Recognition of a BLUF domain-containing protein by an antibody Fv

The target was a BLUF domain-containing protein from Planctomycetia, possibly a single domain of a longer chain. All structures and binding outcomes described here were computed, with no affinity measurements behind them. Residues are numbered sequentially along each chain, not by an antibody convention.

Target sequence: MLSHLVYISRSLKPVTPELIKALSEKNTQNNMTKGVTGMLIFGNGWFMELLEGDVYAVIELFDEIAQDTRHTDVTQLFLGPASKRYFGDWNVGVVNFEPAPPGDKSRLAAMTELASIDQRGAPRVDAITLLKRFMSTLSAPKKADTKAA

Starting design: VH: DVQLQESGPSLVKPSQTLSLTCSVTGDSISFEFWSWIRKFPGNRLEYMGYVDTSGSTYYNPSLKSRISITRDTSKNQYYLDLNSVTTEDTATYYCANDNGNYWGQGTLVTVSA VL: DIVLTQSPATLSVTPGNSVSLSCRASQSIFVYLHWYQQKSHESPRLLIKYAAILVSGIPSRFSGSGSGTDFTLSINSVETEDFGMYFCQQLYTLPYTFGGGTKLEIK

Co-folded model of the target and the binder:
């Protein structure tokens, strides 16, 4: 039973290239071992992640993520049925909206990927809408607090 | 630790607007979906709607545009307005996070002439 | 709207015995079903999420099972604190809906 789970959390520490690499490797491992794919976005001190997979697999993984002490204020925003797997081929890892090295294309890749998803006929806010809203707030002129989805 | 508290009048006259406040402590309302649920006499529960993390809303069609849910993130509060009430709107009103983990204690609102 | 039918309406039990409460949906809701307990003059308390996931802090004597249209809340060795109302809620499609409840009372 395919589902989307979206959560938001606050990073307690600066996000380093090593952390981004570790998170990207963990995402790959979760796909291989649990059948969970998705997209993880970081900006303005906040993480937002969409987890996509079997409903109990995504719940179990979220419970593990919620125990991770590298972030706090971990809050589930959405859990609902998914009509298809959107991120099965996604392999960029963490999408970083903080200042990034020259040549980092993860931001553009995420914007392109999300724009390709057809949401016509969706009668309510869904997981993709939450990701798009968060990404939009990270692309806008700087704000004091950006934990809106 | 998150706590929710409903407040507002316990008696409302027919045709008036029922207005309730949910005050949230221990977490910011900006980071969750927040809902209103009511329980009628006879133990029937009704999901009324939610406000999401951006301030967008969903309303149960059974309430036919009589309902408005709003929030004030600076006060950490969200609100229910139910217009044109009748005696059939007499119920205990609960605020809750939409995930269902946190509920207020409920407030009985009686609609009576 | 999805109708949830709970049975029985009232269930009398001696403490120490085990019980099962039924919730049936008018169409498949897969596993998008919560179970709540509500004691007199209290707010609902979430016990089971998504048919089978026990909520942190809820006693392990509570369990949930089922998928599709037929769901069961089980209480092994009922304790006196367990008496009250039990409601199921579907979260598959908006508007979310609740069952009519089962009253668990002392025999």
């Amino acid at each position: 039973m395919l589902s989307h789970l979206v959560y938001i959390s606050r990073s307690l520490k600066p996000v380093t290239p090593e952390l981004i690499k570790a998170l990207s490797e963990k995402n790959t491992q979760n796909n291989m071992t649990k059948g969970v794919t998705g997209m993880l976005i970081f900006g303005n001190g906040w993480f937002m992640e969409l987890l996509e997979g079997d409903v109990y697999a995504v719940i179990e993984l979220f419970d593990e993520i919620a125990q991770d002490t590298r972030h706090t204020d971990v809050t589930q925003l959405f859990l609902g049925p998914a009509s298809k797997r959107y991120f099965g081929d996604w392999n960029v890892g963490v999408v970083n909206f903080e200042p990034a090295p020259p040549g980092d294309k993860s931001r553009l890749a995420a914007m392109t990927e999300l724009a390709s998803i057809d949401q016509r006929g969706a009668p309510r806010v869904d997981a993709i809408t939450l990701l798009k809203r968060f990404m939009s707030t990270l692309s806008a002129p700087k704000k004091a607090d950006t934990k809106a989805a | 630790d998150v706590q929710l508290q409903e407040s507002g009048p316990s008696l409302v006259k027919p045709s008036q607007t029922l207005s309730l406040t949910c005050s949230v402590t221990g977490d910011s309302i900006s980071f969750e979906f927040w809902s209103w649920i009511r329980k009628f006499p006879g133990n029937r529960l009704e999901y009324m709607g939610y406000v999401d993390t951006s301030g967008s809303t969903y309303y149960n069609p059974s309430l036919k545009s009589r309902i408005s849910i709003t929030r004030d993130t600076s006060k950490n509060q969200y609100y229910l307005d139910l217009n044109s009430v009748t005696t059939e709107d007499t119920a205990t009103y609960y605020c809750a996070n939409d995930n269902g983990n946190y509920w207020g204690q409920g407030t009985l609102v009686t609609v009576s002439a | 709207d999805i109708v949830l039918t709970q049975s029985p309406a009232t269930l009398s039990v001696t403490p120490g015995n085990s019980v099962s409460l039924s919730c049936r949906a008018s169409q498949s809701i897969f596993v998008y079903l919560h179970w709540y307990q509500q004691k007199s003059h209290e707010s609902p308390r979430l016990l089971i999420k998504y048919a089978a996931i026990l909520v942190s802090g809820i006693p392990s004597r509570f369990s949930g099972s089922g998928s599709g249209t037929d769901f069961t809340l089980s209480i092994n060795s009922v304790e006196t604190e367990d008496f009250g109302m039990y409601f199921c809620q579907q979260l598959y499609t908006l508007p979310y809906t609740f069952g009519g409840g089962t009253k668990l009372e002392i025999k």

In the starting model, the light chain lay across target strand residues L79, G80 and P81 and helix residues V55, Y56 and I59. Heavy-chain CDR-H1 met target W46, T75, V125, L130 and K147, while CDR-H2 gathered around target R133 and A149. In CDR-H3, heavy-chain N99 hydrogen-bonded to the backbone of target Q76. Each variant carried one substitution and was compared with the current lead, the best design up to that point, beginning with this one.

(1) The predicted consequence of light-chain L94P, in CDR-L3, was greatly weakened binding. The leucine had packed against target R124, whereas the proline variant could not be placed on the target with confidence. Proline restricts the backbone and has no amide hydrogen, so it may have distorted the loop as well as removing the leucine's reach.

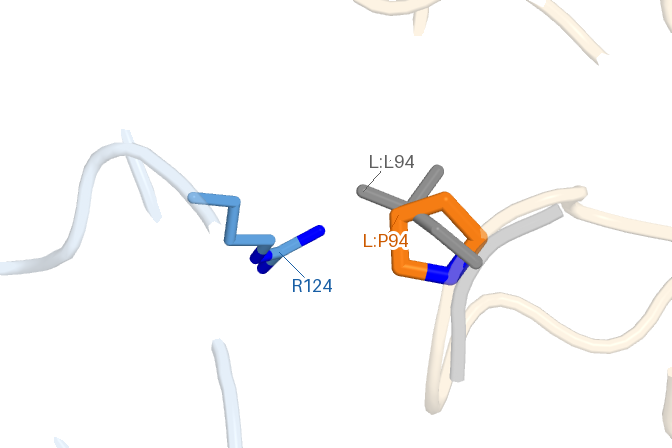
Light-chain L94P near target R124, overlaid on the earlier pose, with the old side chain gray, the new one orange and target residues blue, as in all close-ups. Dashes in these pictures mark polar contacts in a single prediction; the text follows the consensus of the predictions, so the two can differ.

(2) Heavy-chain F33I, in CDR-H1, was predicted to render the binder far less potent at binding than the current lead. The phenylalanine had rested on target V125 and L130, and with isoleucine no reliable pose emerged. Both side chains are hydrophobic, which suggests that this patch needed the length or flat face of the ring.

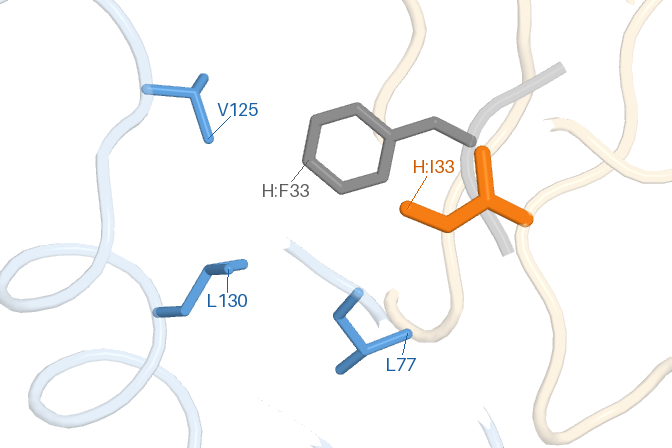
Heavy-chain F33I with target L77, V125 and L130.

(3) Light-chain Y32F, in CDR-L1, was computed to be highly unfavorable for binding. The tyrosine had packed against target G80 and P81 and hydrogen-bonded to S3 and the G80 backbone. The variant's placement was uncertain. Since phenylalanine lacks only the hydroxyl, that group probably helped fix the ring against the target strand.

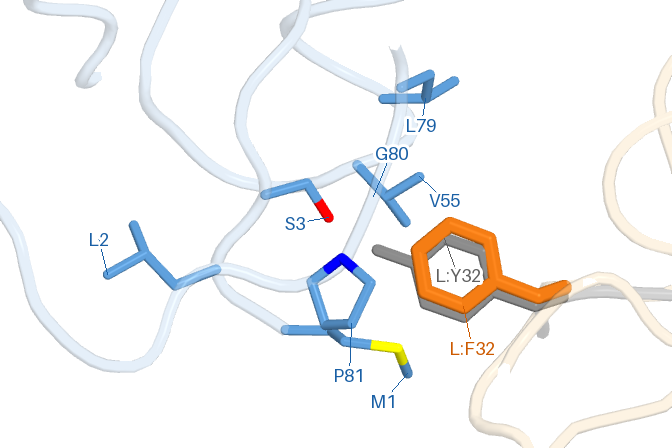
Light-chain Y32F overlaid on the earlier pose, with target M1, S3, G80, P81 and their neighbors.

(4) Light-chain F30E, in CDR-L1, against the current lead gave a large predicted advantage to the variant. Glutamate packed against target M1, as phenylalanine had, while light-chain Y32 lost its hydrogen bond to target S3. These contacts did not explain the gain. A carboxylate may have suited the surroundings of the target's amino terminus better than a hydrophobic ring, although no salt bridge appeared. The variant became the current lead.

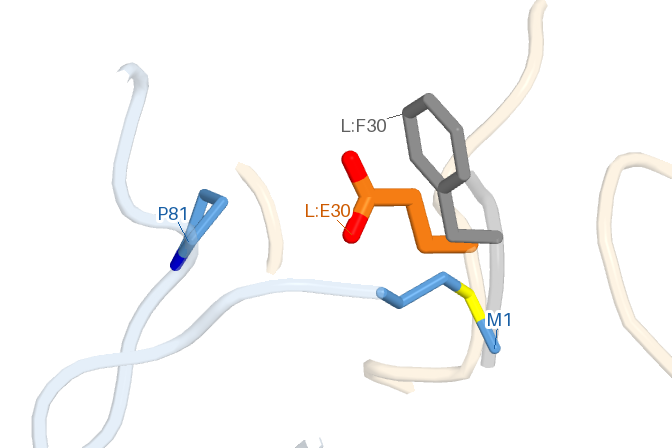
Light-chain F30E with target M1 and P81.

(5) The modelled consequence of light-chain Y92R, in CDR-L3, was much weaker binding. Tyrosine had lain against target P81, but arginine made no lasting contact with the target. The pose shifted, and heavy-chain F33 lost touch with target V125. Aromatic rings stack well on proline, and a flexible, charged side chain was probably a poor replacement for that surface.

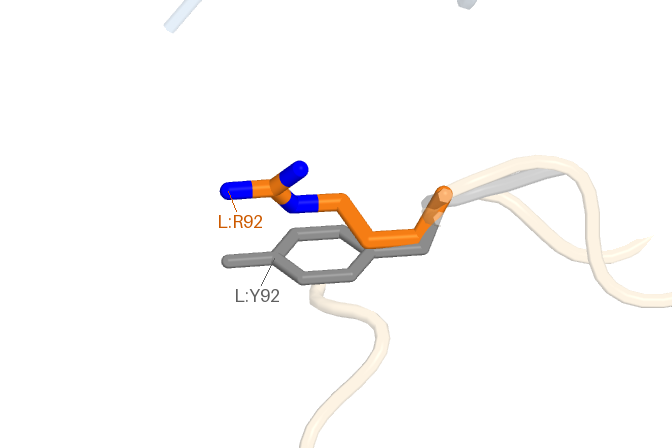
Light-chain Y92R, with the old binder overlaid on the new pose and no target residue close enough to be drawn.

(6) Light-chain Y50D, in CDR-L2, was expected to leave the binder far less potent at binding. In the current lead, the tyrosine packed against target I59 and L79 and hydrogen-bonded to Q76, while its backbone bonded to target Y56. With aspartate, the model settled on no dependable arrangement. A short, charged side chain presumably could not cover this hydrophobic patch and would have been costly to bury there.

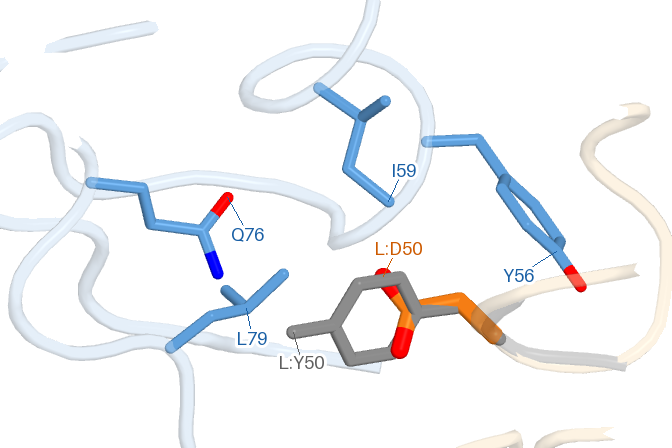
Light-chain Y50D overlaid on the earlier pose, with target Y56, I59, Q76 and L79.

(7) Heavy-chain S54D, in CDR-H2, was predicted to be favorable for binding. Serine had packed against and hydrogen-bonded to target R133. Aspartate kept the packing and formed a salt bridge, joining the one from heavy-chain D52, and heavy-chain T53 gained a hydrogen bond to the same arginine. Closer charge complementarity around R133 was the likely source of the gain. This variant, which retained light-chain F30E, became the current lead.

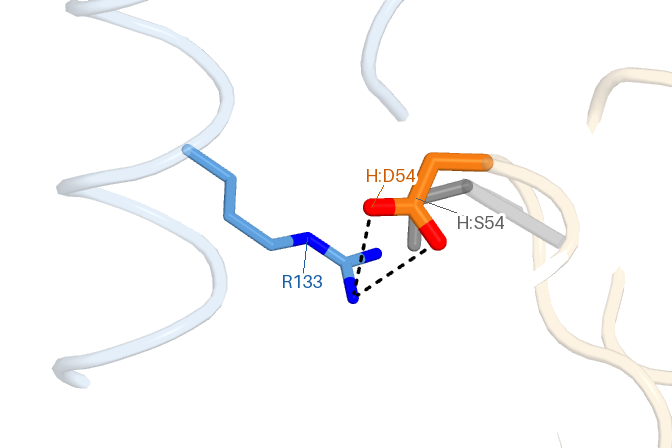
Heavy-chain S54D with target R133.

(8) Light-chain Y32Q against the current lead left a large computed advantage with the lead. This CDR-L1 tyrosine now packed along target L79, G80 and P81 and still bonded to the G80 backbone. The glutamine variant had no well-defined pose. Glutamine can form hydrogen bonds but has no ring, so this result and Y32F together suggested that neither polarity nor aromaticity sufficed alone.

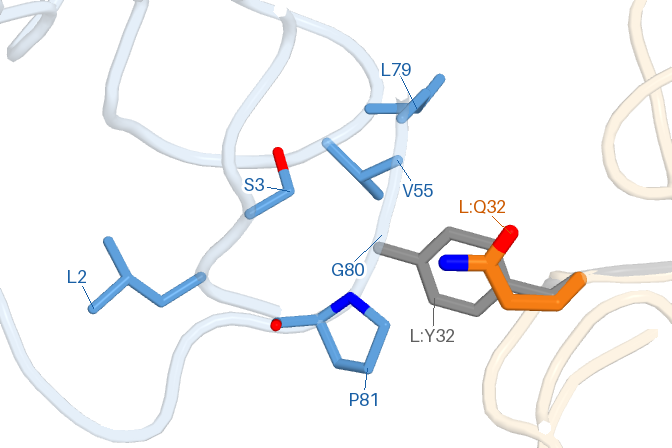
Light-chain Y32Q overlaid on the earlier pose, with target L79, G80, P81 and their neighbors.

(9) Light-chain Y50D was tried again, now alongside heavy-chain S54D, and its predicted consequence was greatly weakened binding. The tyrosine's contacts with target Y56, I59, Q76 and L79 once more gave way to an uncertain placement. The added salt bridge in the heavy chain apparently could not offset the loss in CDR-L2.

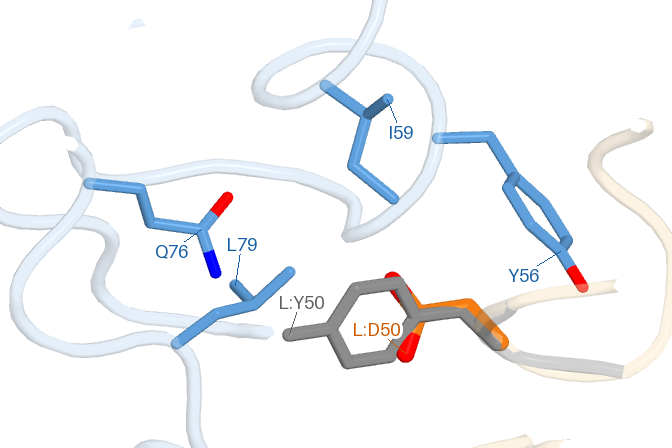
Light-chain Y50D overlaid on the pose of the S54D-bearing design, with target Y56, I59, Q76 and L79.

(10) Heavy-chain F31Y, in CDR-H1, was predicted to leave the binder about as potent at binding as the current lead. Tyrosine preserved the packing on target W46 and also reached I8. Elsewhere, heavy-chain T53 gained contact with target L77 but lost its bond to the A149 backbone, and light-chain I53 gained contact with target I59. The site seemed to accept either ring, and the extra packing brought no clear benefit. The substitution was not carried forward.

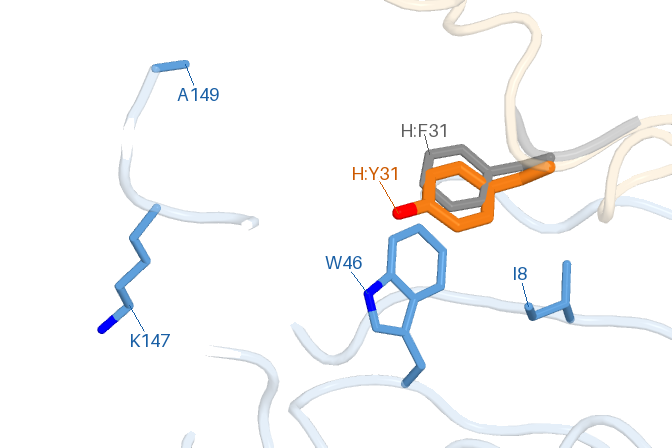
Heavy-chain F31Y with target I8, W46, K147 and A149.

(11) Light-chain Y50E, in CDR-L2, was modelled as highly unfavorable for binding. Where tyrosine had covered target I59 and L79 and bonded to Q76, glutamate yielded no trustworthy pose. Its extra length over aspartate did not help, consistent with a site that preferred a broad, uncharged ring to a carboxylate.

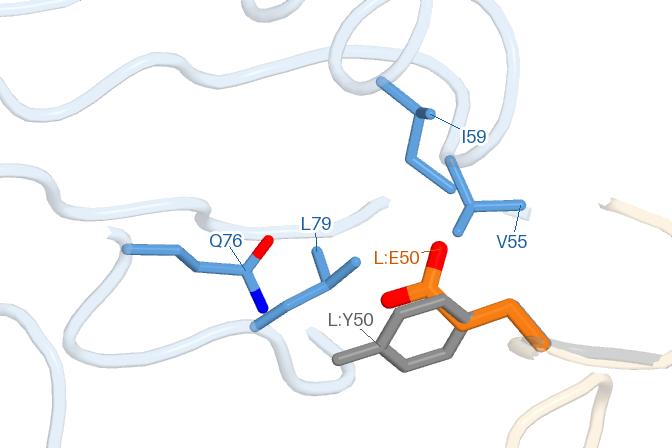
Light-chain Y50E overlaid on the earlier pose, with target V55, I59, Q76 and L79.

(12) For heavy-chain D52Q, in CDR-H2, the predicted advantage lay heavily with the current lead. Aspartate had formed a salt bridge with target R133, whereas glutamine only grazed V125, L130 and R133. Heavy-chain T53 lost its hydrogen bonds to target R133 and the A149 backbone, although light-chain L94 regained contact with target R124. The longer, neutral amide probably could not reproduce the charge pairing.

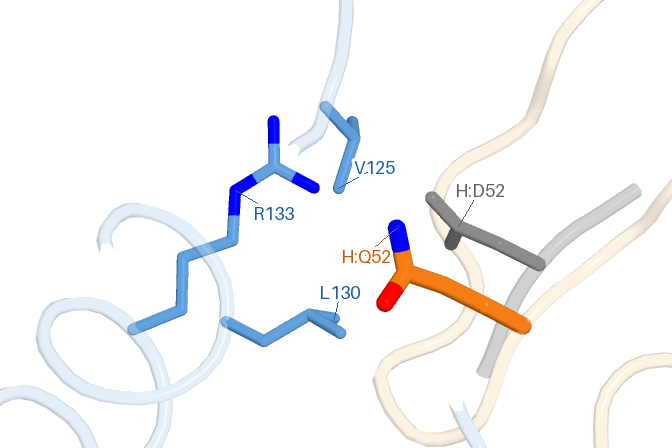
Heavy-chain D52Q with target V125, L130 and R133.

(13) The computed consequence of heavy-chain S56G, in CDR-H2, was essentially preserved binding. In the current lead the serine only brushed target R133, and glycine made no persistent contact. Heavy-chain T53 lost the same hydrogen bonds as in D52Q, here without evident cost, which pointed to the missing salt bridge as the main penalty in that variant. The current lead was retained.

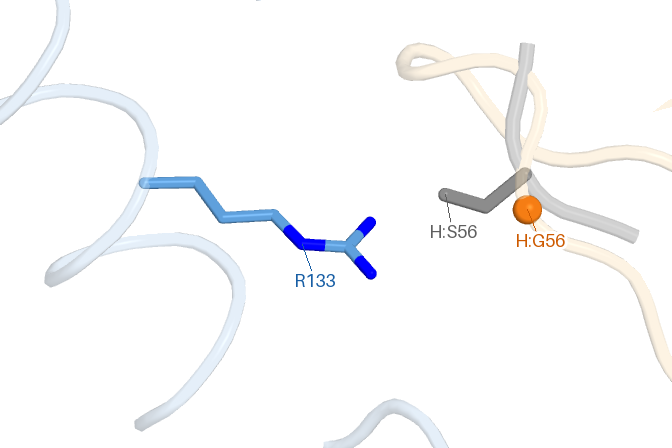
Heavy-chain S56G with target R133.

(14) Light-chain Y32A, in CDR-L1, was expected to make the binder far less potent at binding. A methyl group replaced the side chain that had spanned target L79, G80 and P81 and bonded to the G80 backbone, and the variant could not be positioned reliably. This agreed with the inference that ring and hydroxyl worked together.

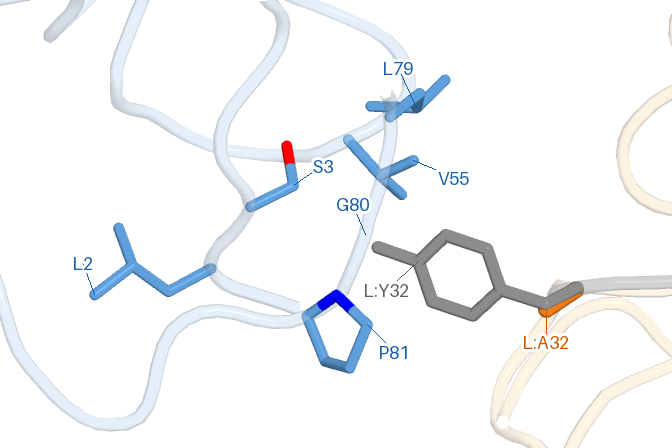
Light-chain Y32A overlaid on the earlier pose, with target L79, G80, P81 and their neighbors.

The best design overall was variant 7, carrying light-chain F30E and heavy-chain S54D. It was predicted to bind far better than the starting design, and its interface was modelled with confidence.

Final design: VH: DVQLQESGPSLVKPSQTLSLTCSVTGDSISFEFWSWIRKFPGNRLEYMGYVDTDGSTYYNPSLKSRISITRDTSKNQYYLDLNSVTTEDTATYYCANDNGNYWGQGTLVTVSA VL: DIVLTQSPATLSVTPGNSVSLSCRASQSIEVYLHWYQQKSHESPRLLIKYAAILVSGIPSRFSGSGSGTDFTLSINSVETEDFGMYFCQQLYTLPYTFGGGTKLEIK

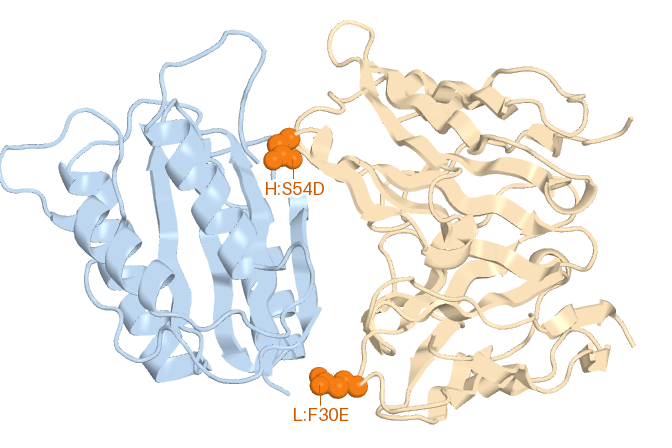
The whole final complex, with the target pale blue, the binder pale orange and the side chains that differ from the start as orange spheres.

The predictions favored an aromatic face on the light chain: Y32 with its hydroxyl toward the target G80 backbone, Y50 over target I59 and L79, and Y92 against target P81. They also preferred glutamate to phenylalanine at light-chain 30, beside target M1. On the heavy chain, they favored F33 against target L130 and aspartates at 52 and 54 paired with target R133. There was latitude at heavy-chain 31, where either phenylalanine or tyrosine served against target W46, and at heavy-chain 56, which tolerated glycine. The changes to avoid were loss of the ring or hydroxyl at light-chain 32, acids at light-chain 50, arginine at light-chain 92, proline at light-chain 94, isoleucine at heavy-chain 33 and a neutral amide at heavy-chain 52.